Minibinder variants against a Maribacter response regulatory domain-containing protein

The target was a response regulatory domain-containing protein from Maribacter.

Target sequence: MSMNYQLLLIEDDPIFTFLLEKGIKSVELKGEISNFLNGLTAIDHLKNEFSRENNYVIFLDLNMPVMNGWEFMDEFEKLGNTDNCLLFVLTSSAYQQDLDKLKSMPLVTDFITKPITEYNLKGIKEVVEKKFEK

Starting minibinder: GIREFEYEGFPTYEVPVLYVMPTSGELKLYYVIIMKVEDEDGNPRYDVKVFDANGKPPGVEVDFDKDDYEELLDLLEDPNYKAYLYILRRNQ

Co-folded model of the target and the binder:
């Protein structure tokens, strides 16, 4: 059983991505990190490289150019069976309508309102370990 | 330019960074705040924070060590991201 996950960071801001990588490392969430600047490059990667033998942890920002997080999720759902995936949505928005929609989507494991804290990342680590290490 | 000031008794530097977003081409302004502190043994350490143009965290709250600070400098000097503002001078 692999203790290393495929960590997909889907975010258009390289400064944010750098900080998120540091946060992931600081809480010892282990995995191979792949960075994507928009939903389109991320979904193309998954279409070409997706494997049922891998476990995926996806950090998805909603606001991106080219293909935003909502559009990514529509395409991601078309991949079919994603039981080996955990999807964490990162949002700047506190709009109740957005939050209600995320809560209604089985695809979404959880969502976190920015700024993302060490406490949030420790919680994510616990969910990931519970899902994939049994 | 870089601003130098004292915060809570520690030398502190504010580095404005104008950054070109890779996909959109949008210009974003960040402030990298660097405070030179000491650990429990009196060794120098860096406390680094990044803020957006509105003075808010850019989405993740994380503490930096010295290696993280150097990696941030490498990111800021990467010509693919076109950070046009001053990078801290090298010192021995």

All structures and outcomes here came from computation rather than measurement.

The first design carried E71D, in the binder's first helix. It was predicted to associate far less readily than the template, meaning the best design so far. E71 had rested against the target's F18 and formed a salt bridge with its K22. The variant had no reliable pose, suggesting that aspartate, though equally charged, was too short.

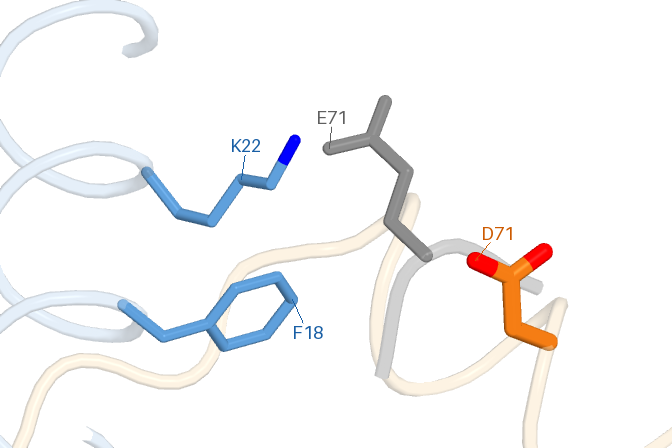
E71D overlaid on the template's pose near target F18 and K22, with the old side chain gray, the new one orange and target residues blue. Here and below, any dashes link polar atoms that lie close in one sampled model; the text goes by what most predictions agree on, which may be fewer bonds.

The loop mutation E61I appeared to impair predicted binding. E61 had touched the target's P115 and made a backbone hydrogen bond with its I116. Isoleucine could in principle keep that bond, so the uncertain pose may have reflected its branching or the lost charge.

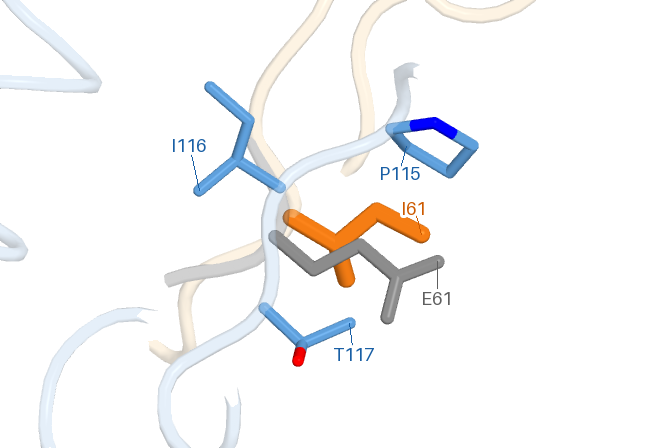
E61I beside target P115, I116 and T117.

Against the template, V62E in strand 5 likely lost on modelled binding. Valine had packed against the target's L19 and K22. No dependable pose emerged with glutamate, perhaps because burying a charge beside leucine cost more than the nearby lysine could repay.

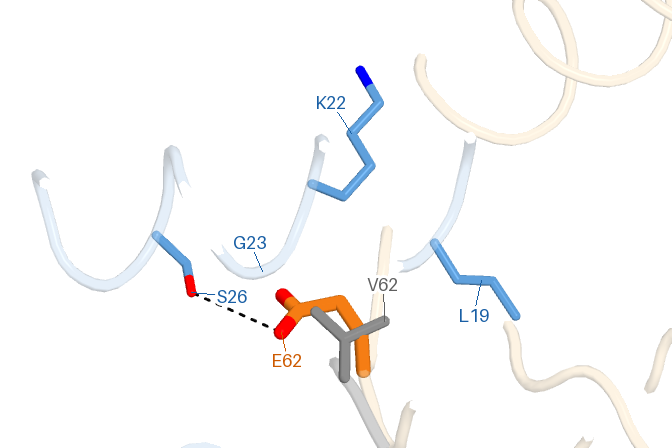
V62E with target L19, K22, G23 and S26.

With F64H, in the same strand, the computed interaction lost much of its strength. Phenylalanine had covered the target's F18 and L19. The variant could not be placed with confidence, and the more polar histidine probably suited that greasy patch poorly.

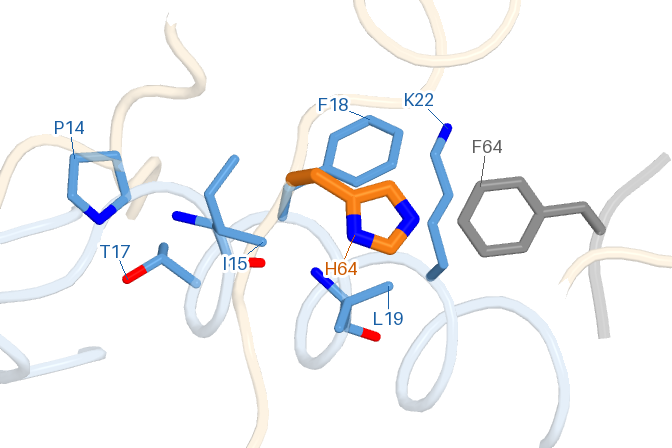
F64H on the template's pose, with target P14, I15, T17, F18, L19 and K22.

Between the helix mutation L72K and the template, the predicted advantage went to the template by a wide margin. L72 had leaned on the target's F18. Lysine left the pose unresolved, plausibly because it brought a charge into nonpolar packing.

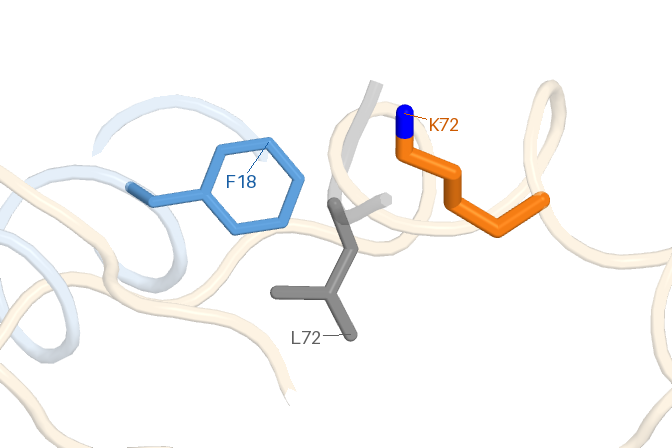
L72K on the template's pose, beside target F18.

The next design paired Y30W in strand 3 with V60A in a loop, and was a predicted regression. Y30 had hydrogen-bonded to the target's D13 and touched its I15, while V60 had nestled among target F16, L19, L20 and I116. No trustworthy pose remained. Losing the hydroxyl, underfilling the pocket, or both could have been responsible.

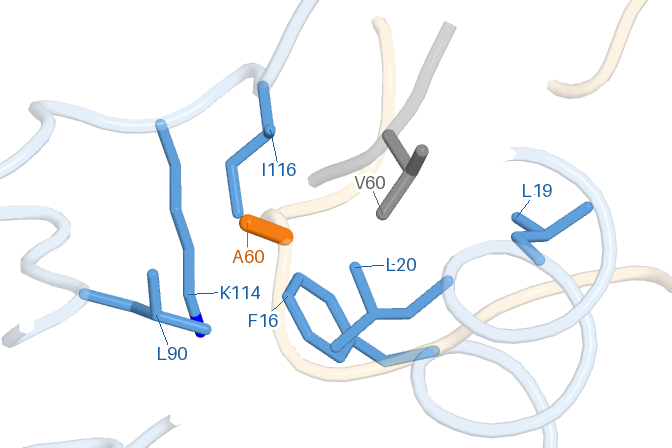
V60A on the template's pose, among target F16, L19, L20, L90, K114 and I116.

Back in the helix, the E71R design was expected to associate far less readily than the template. Arginine put a positive charge where glutamate had paired with the target's K22, and repulsion may explain why no clear pose was found.

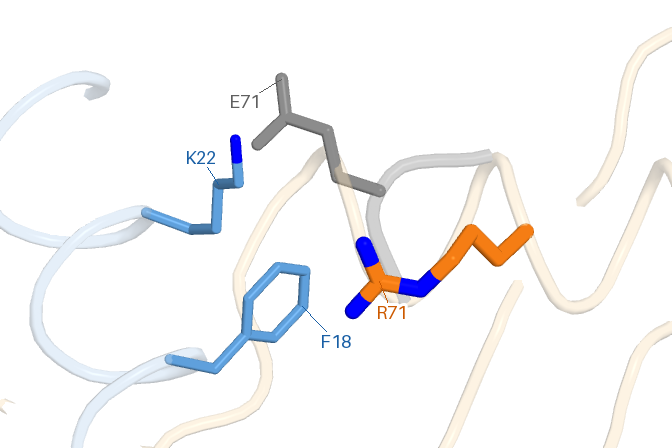
E71R on the template's pose, near target F18 and K22.

E71K appeared to impair modelled binding severely. The contacts with target F18 and K22 again gave way to an uncertain pose. Together with aspartate and arginine, lysine suggested that this position needed both glutamate's charge and its reach.

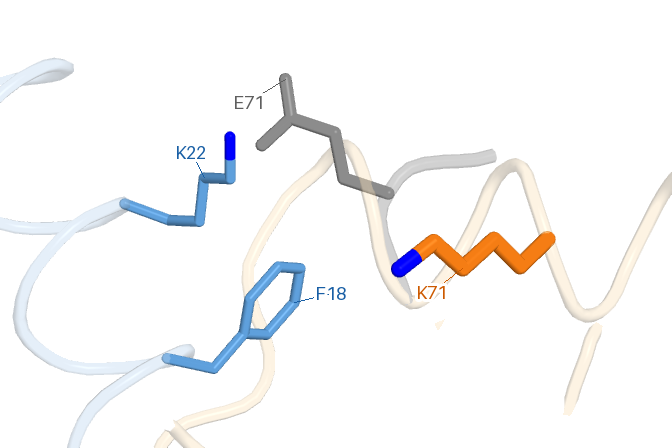
E71K on the template's pose, near target F18 and K22.

Further along the helix, P79L likely won on predicted binding. Proline had made no consistent target contact, whereas leucine reached the target's P14 and I15. Binder Y19 gained a hydrogen bond to target D13, while binder K28 lost its salt bridge there and binder L75 left target I15. Added packing or a more regular helix may have helped. This design became the template.

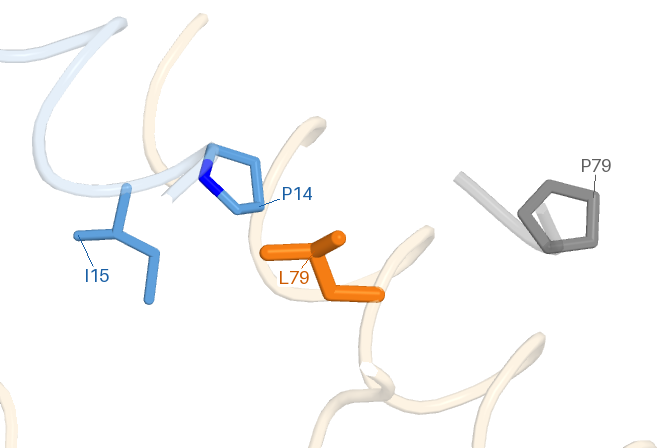
P79L beside target P14 and I15, with the old binder overlaid on the new pose.

With the loop mutation P58V, the computed interaction gained greatly in strength. Both residues only grazed the target's P115, and binder V50 lost a contact with target I15, so the contacts did not explain the gain. Removing proline may have let the loop settle. P58V joined P79L in the template.

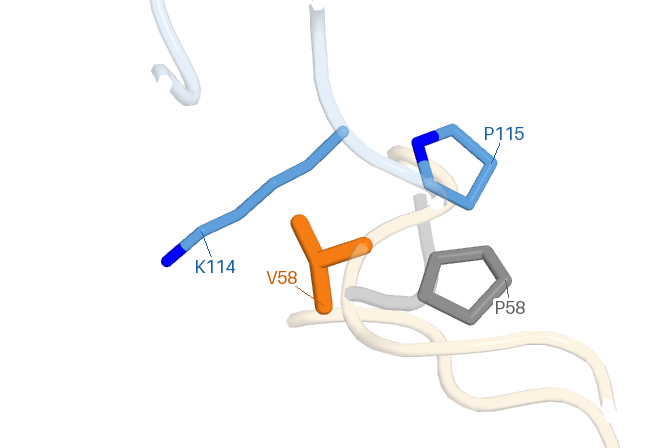
P58V near target K114 and P115.

The helix mutation L75F and the template finished in a predicted tie. Leucine had touched the target's F18; phenylalanine also reached its P14 and I15, and binder P22 met target L37. The broader contact brought no evident benefit, and L75 stayed.

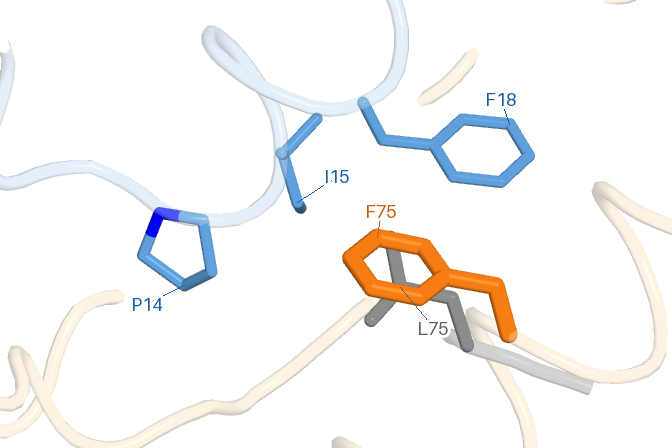
L75F with target P14, I15 and F18.

V60W, in the loop, was a step back in modelled binding. Valine had fitted among target F16, L19, L20 and I116, but tryptophan lay against G23, I116, T117 and L121, apparently too large for the pocket. Binder G59 lost its backbone hydrogen bond to target I116, and binder E61 came off target P115. New packing by binder Y30 and V50 seemingly could not compensate.

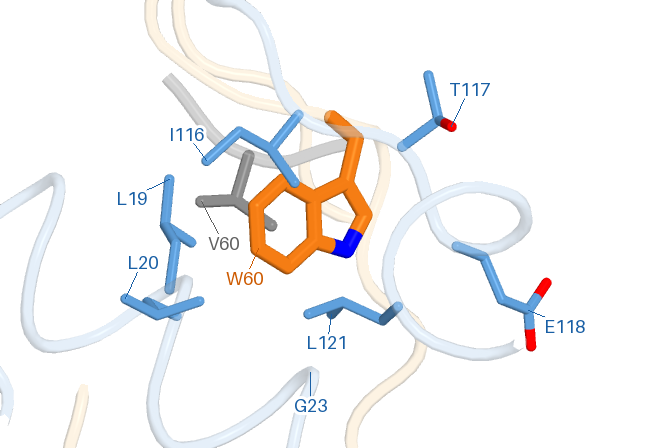
V60W among target L19, L20, G23, I116, T117, E118 and L121.

A design combining E61R in the loop and L76F in the helix was predicted to associate less readily than the template. R61 kept the contacts with target P115 and I116, F76 still touched target I15, and binder S24 gained target P65. These contacts left the decline unexplained, and neither mutation was tested alone.

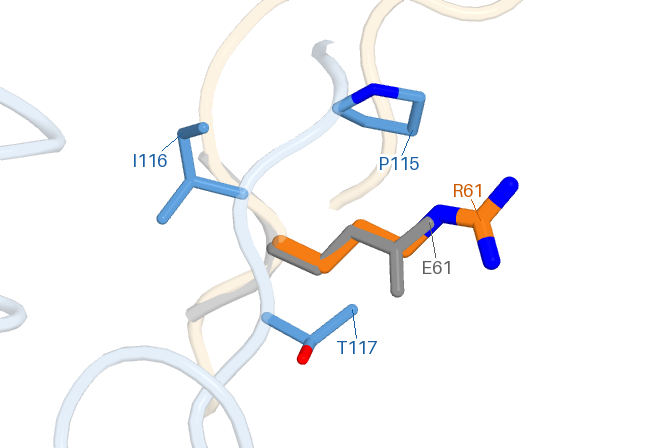
E61R beside target P115, I116 and T117.

E61D with L79F appeared to have little effect on computed binding. Aspartate kept the backbone bond to target I116 but no longer packed against its P115. F79 covered target P14 and I15 as leucine had, while binder V17 and L76 lost touch with I15. Neither mutation was kept.

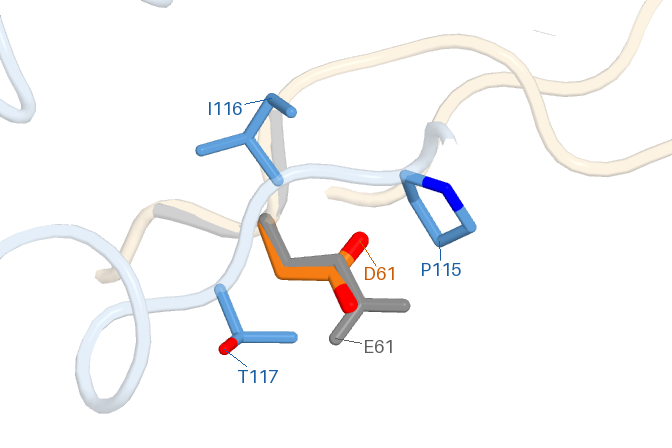
E61D beside target P115, I116 and T117.

M21Y, in strand 2, likely tied with the template on predicted binding. Methionine had touched target D12 and D13, tyrosine only D12. Binder Y19 moved its hydrogen bond from target D13 to the backbone of D12 and left target I15. The exchange seemed roughly even, and M21 stayed.

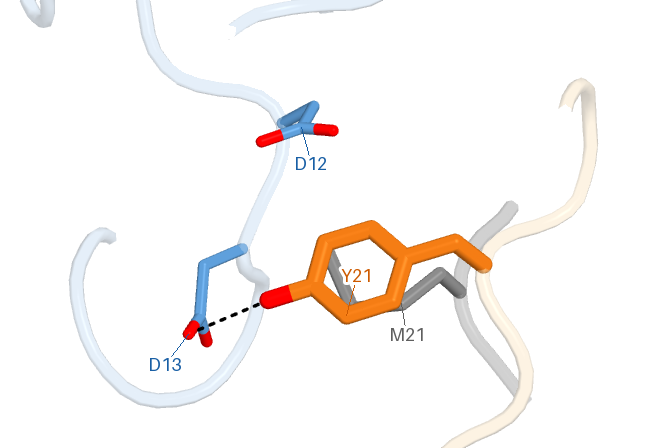
M21Y near target D12 and D13.

With D63S and F64L together in strand 5, the modelled interaction grew stronger. Position 63 had no steady partner on the target before or after. F64 had touched target F18, L19 and K22, whereas leucine kept only K22. Binder V48 and L72 now packed against target L19, and binder S24 against target P65. A smaller nonpolar residue may have let its neighbours close in, though neither mutation could be credited alone. Both entered the template.

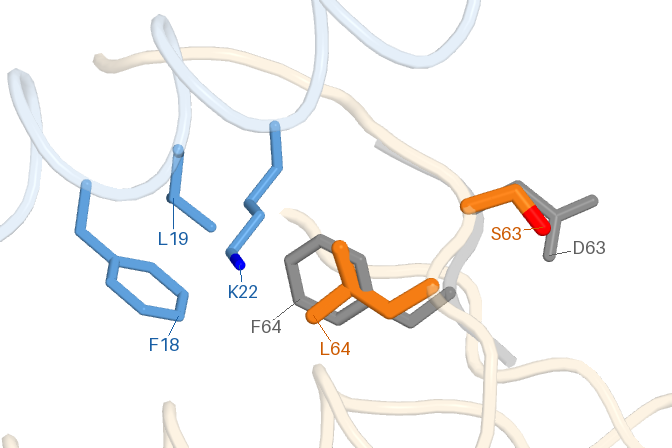
F64L and D63S with target F18, L19 and K22.

Comparing the helix mutation L79H with this template gave a predicted draw. Histidine only brushed target P14 and I15, where leucine had packed, and binder V17 and Y19 also left I15. Y19 switched its hydrogen bond from target D13 to D12, binder Y30 bonded to D13, and binder P22 met target P65. This tolerance hinted that the earlier gain at 79 owed something to removing proline. L79 stayed.

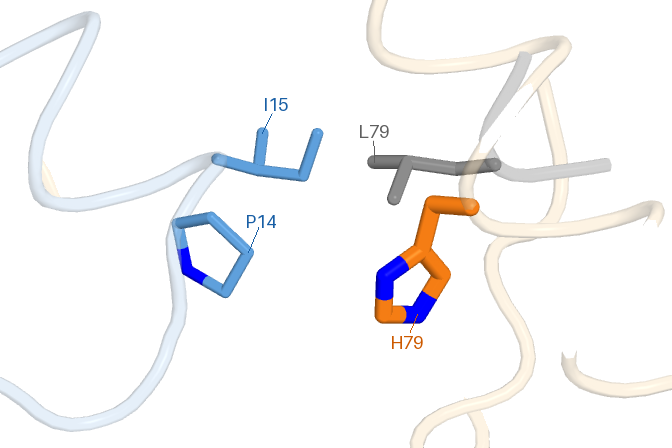
L79H beside target P14 and I15.

D78L, also in the helix, brought essentially no change in expected binding. Neither residue consistently touched the target, although binder S63 gained a hydrogen bond, involving backbone, with target E118. The template was retained.

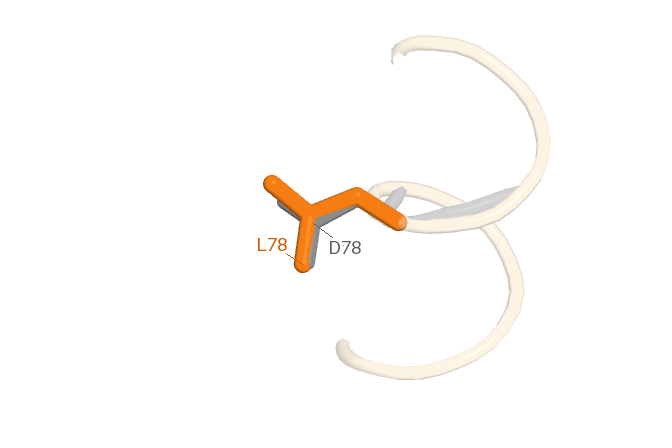
D78L, with no target residue near enough to draw.

The best design overall carried P58V, D63S, F64L and P79L. It was predicted to bind far better than the start, with a confidently modelled interface.

Final minibinder: GIREFEYEGFPTYEVPVLYVMPTSGELKLYYVIIMKVEDEDGNPRYDVKVFDANGKPVGVEVSLDKDDYEELLDLLEDLNYKAYLYILRRNQ

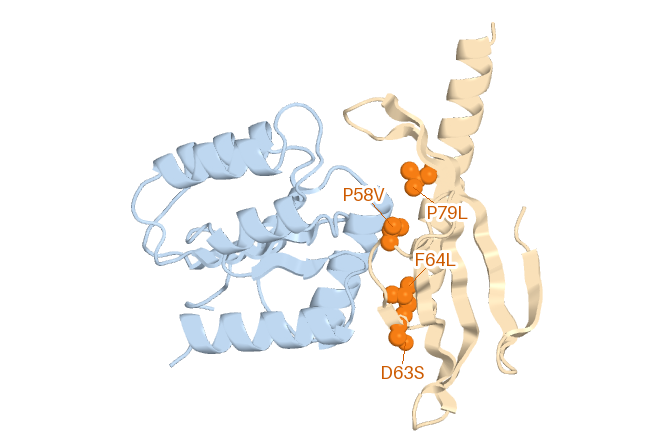
The final complex, with the target pale blue, the binder pale orange and side chains that differ from the start as orange spheres.

The predictions favored nonpolar cover for the target's helical patch of P14, I15, F18 and L19, supplied by binder V17, Y19, V48, V62, L72, L75, L76 and L79. Beside it, they favored a valine-sized residue at binder position 60, with G59 and E61 bonding to the backbone of target I116. At the polar edges, binder Y19 hydrogen-bonded to target D13, and binder D68 and E71 paired with target K22. Position 71 strongly preferred glutamate, and 61 may have preferred an acidic residue. Replacing the binder's prolines at 58 and 79 was favored, as was serine at 63 together with leucine at 64.

In the binder, the predictions argued against charge at 62 or 72, histidine at 64, a shorter or positive side chain at 71, isoleucine at 61 and a bulky ring at 60. Aromatic residues at 21, 75 and 79 offered no clear predicted gain, even where they touched more of the target.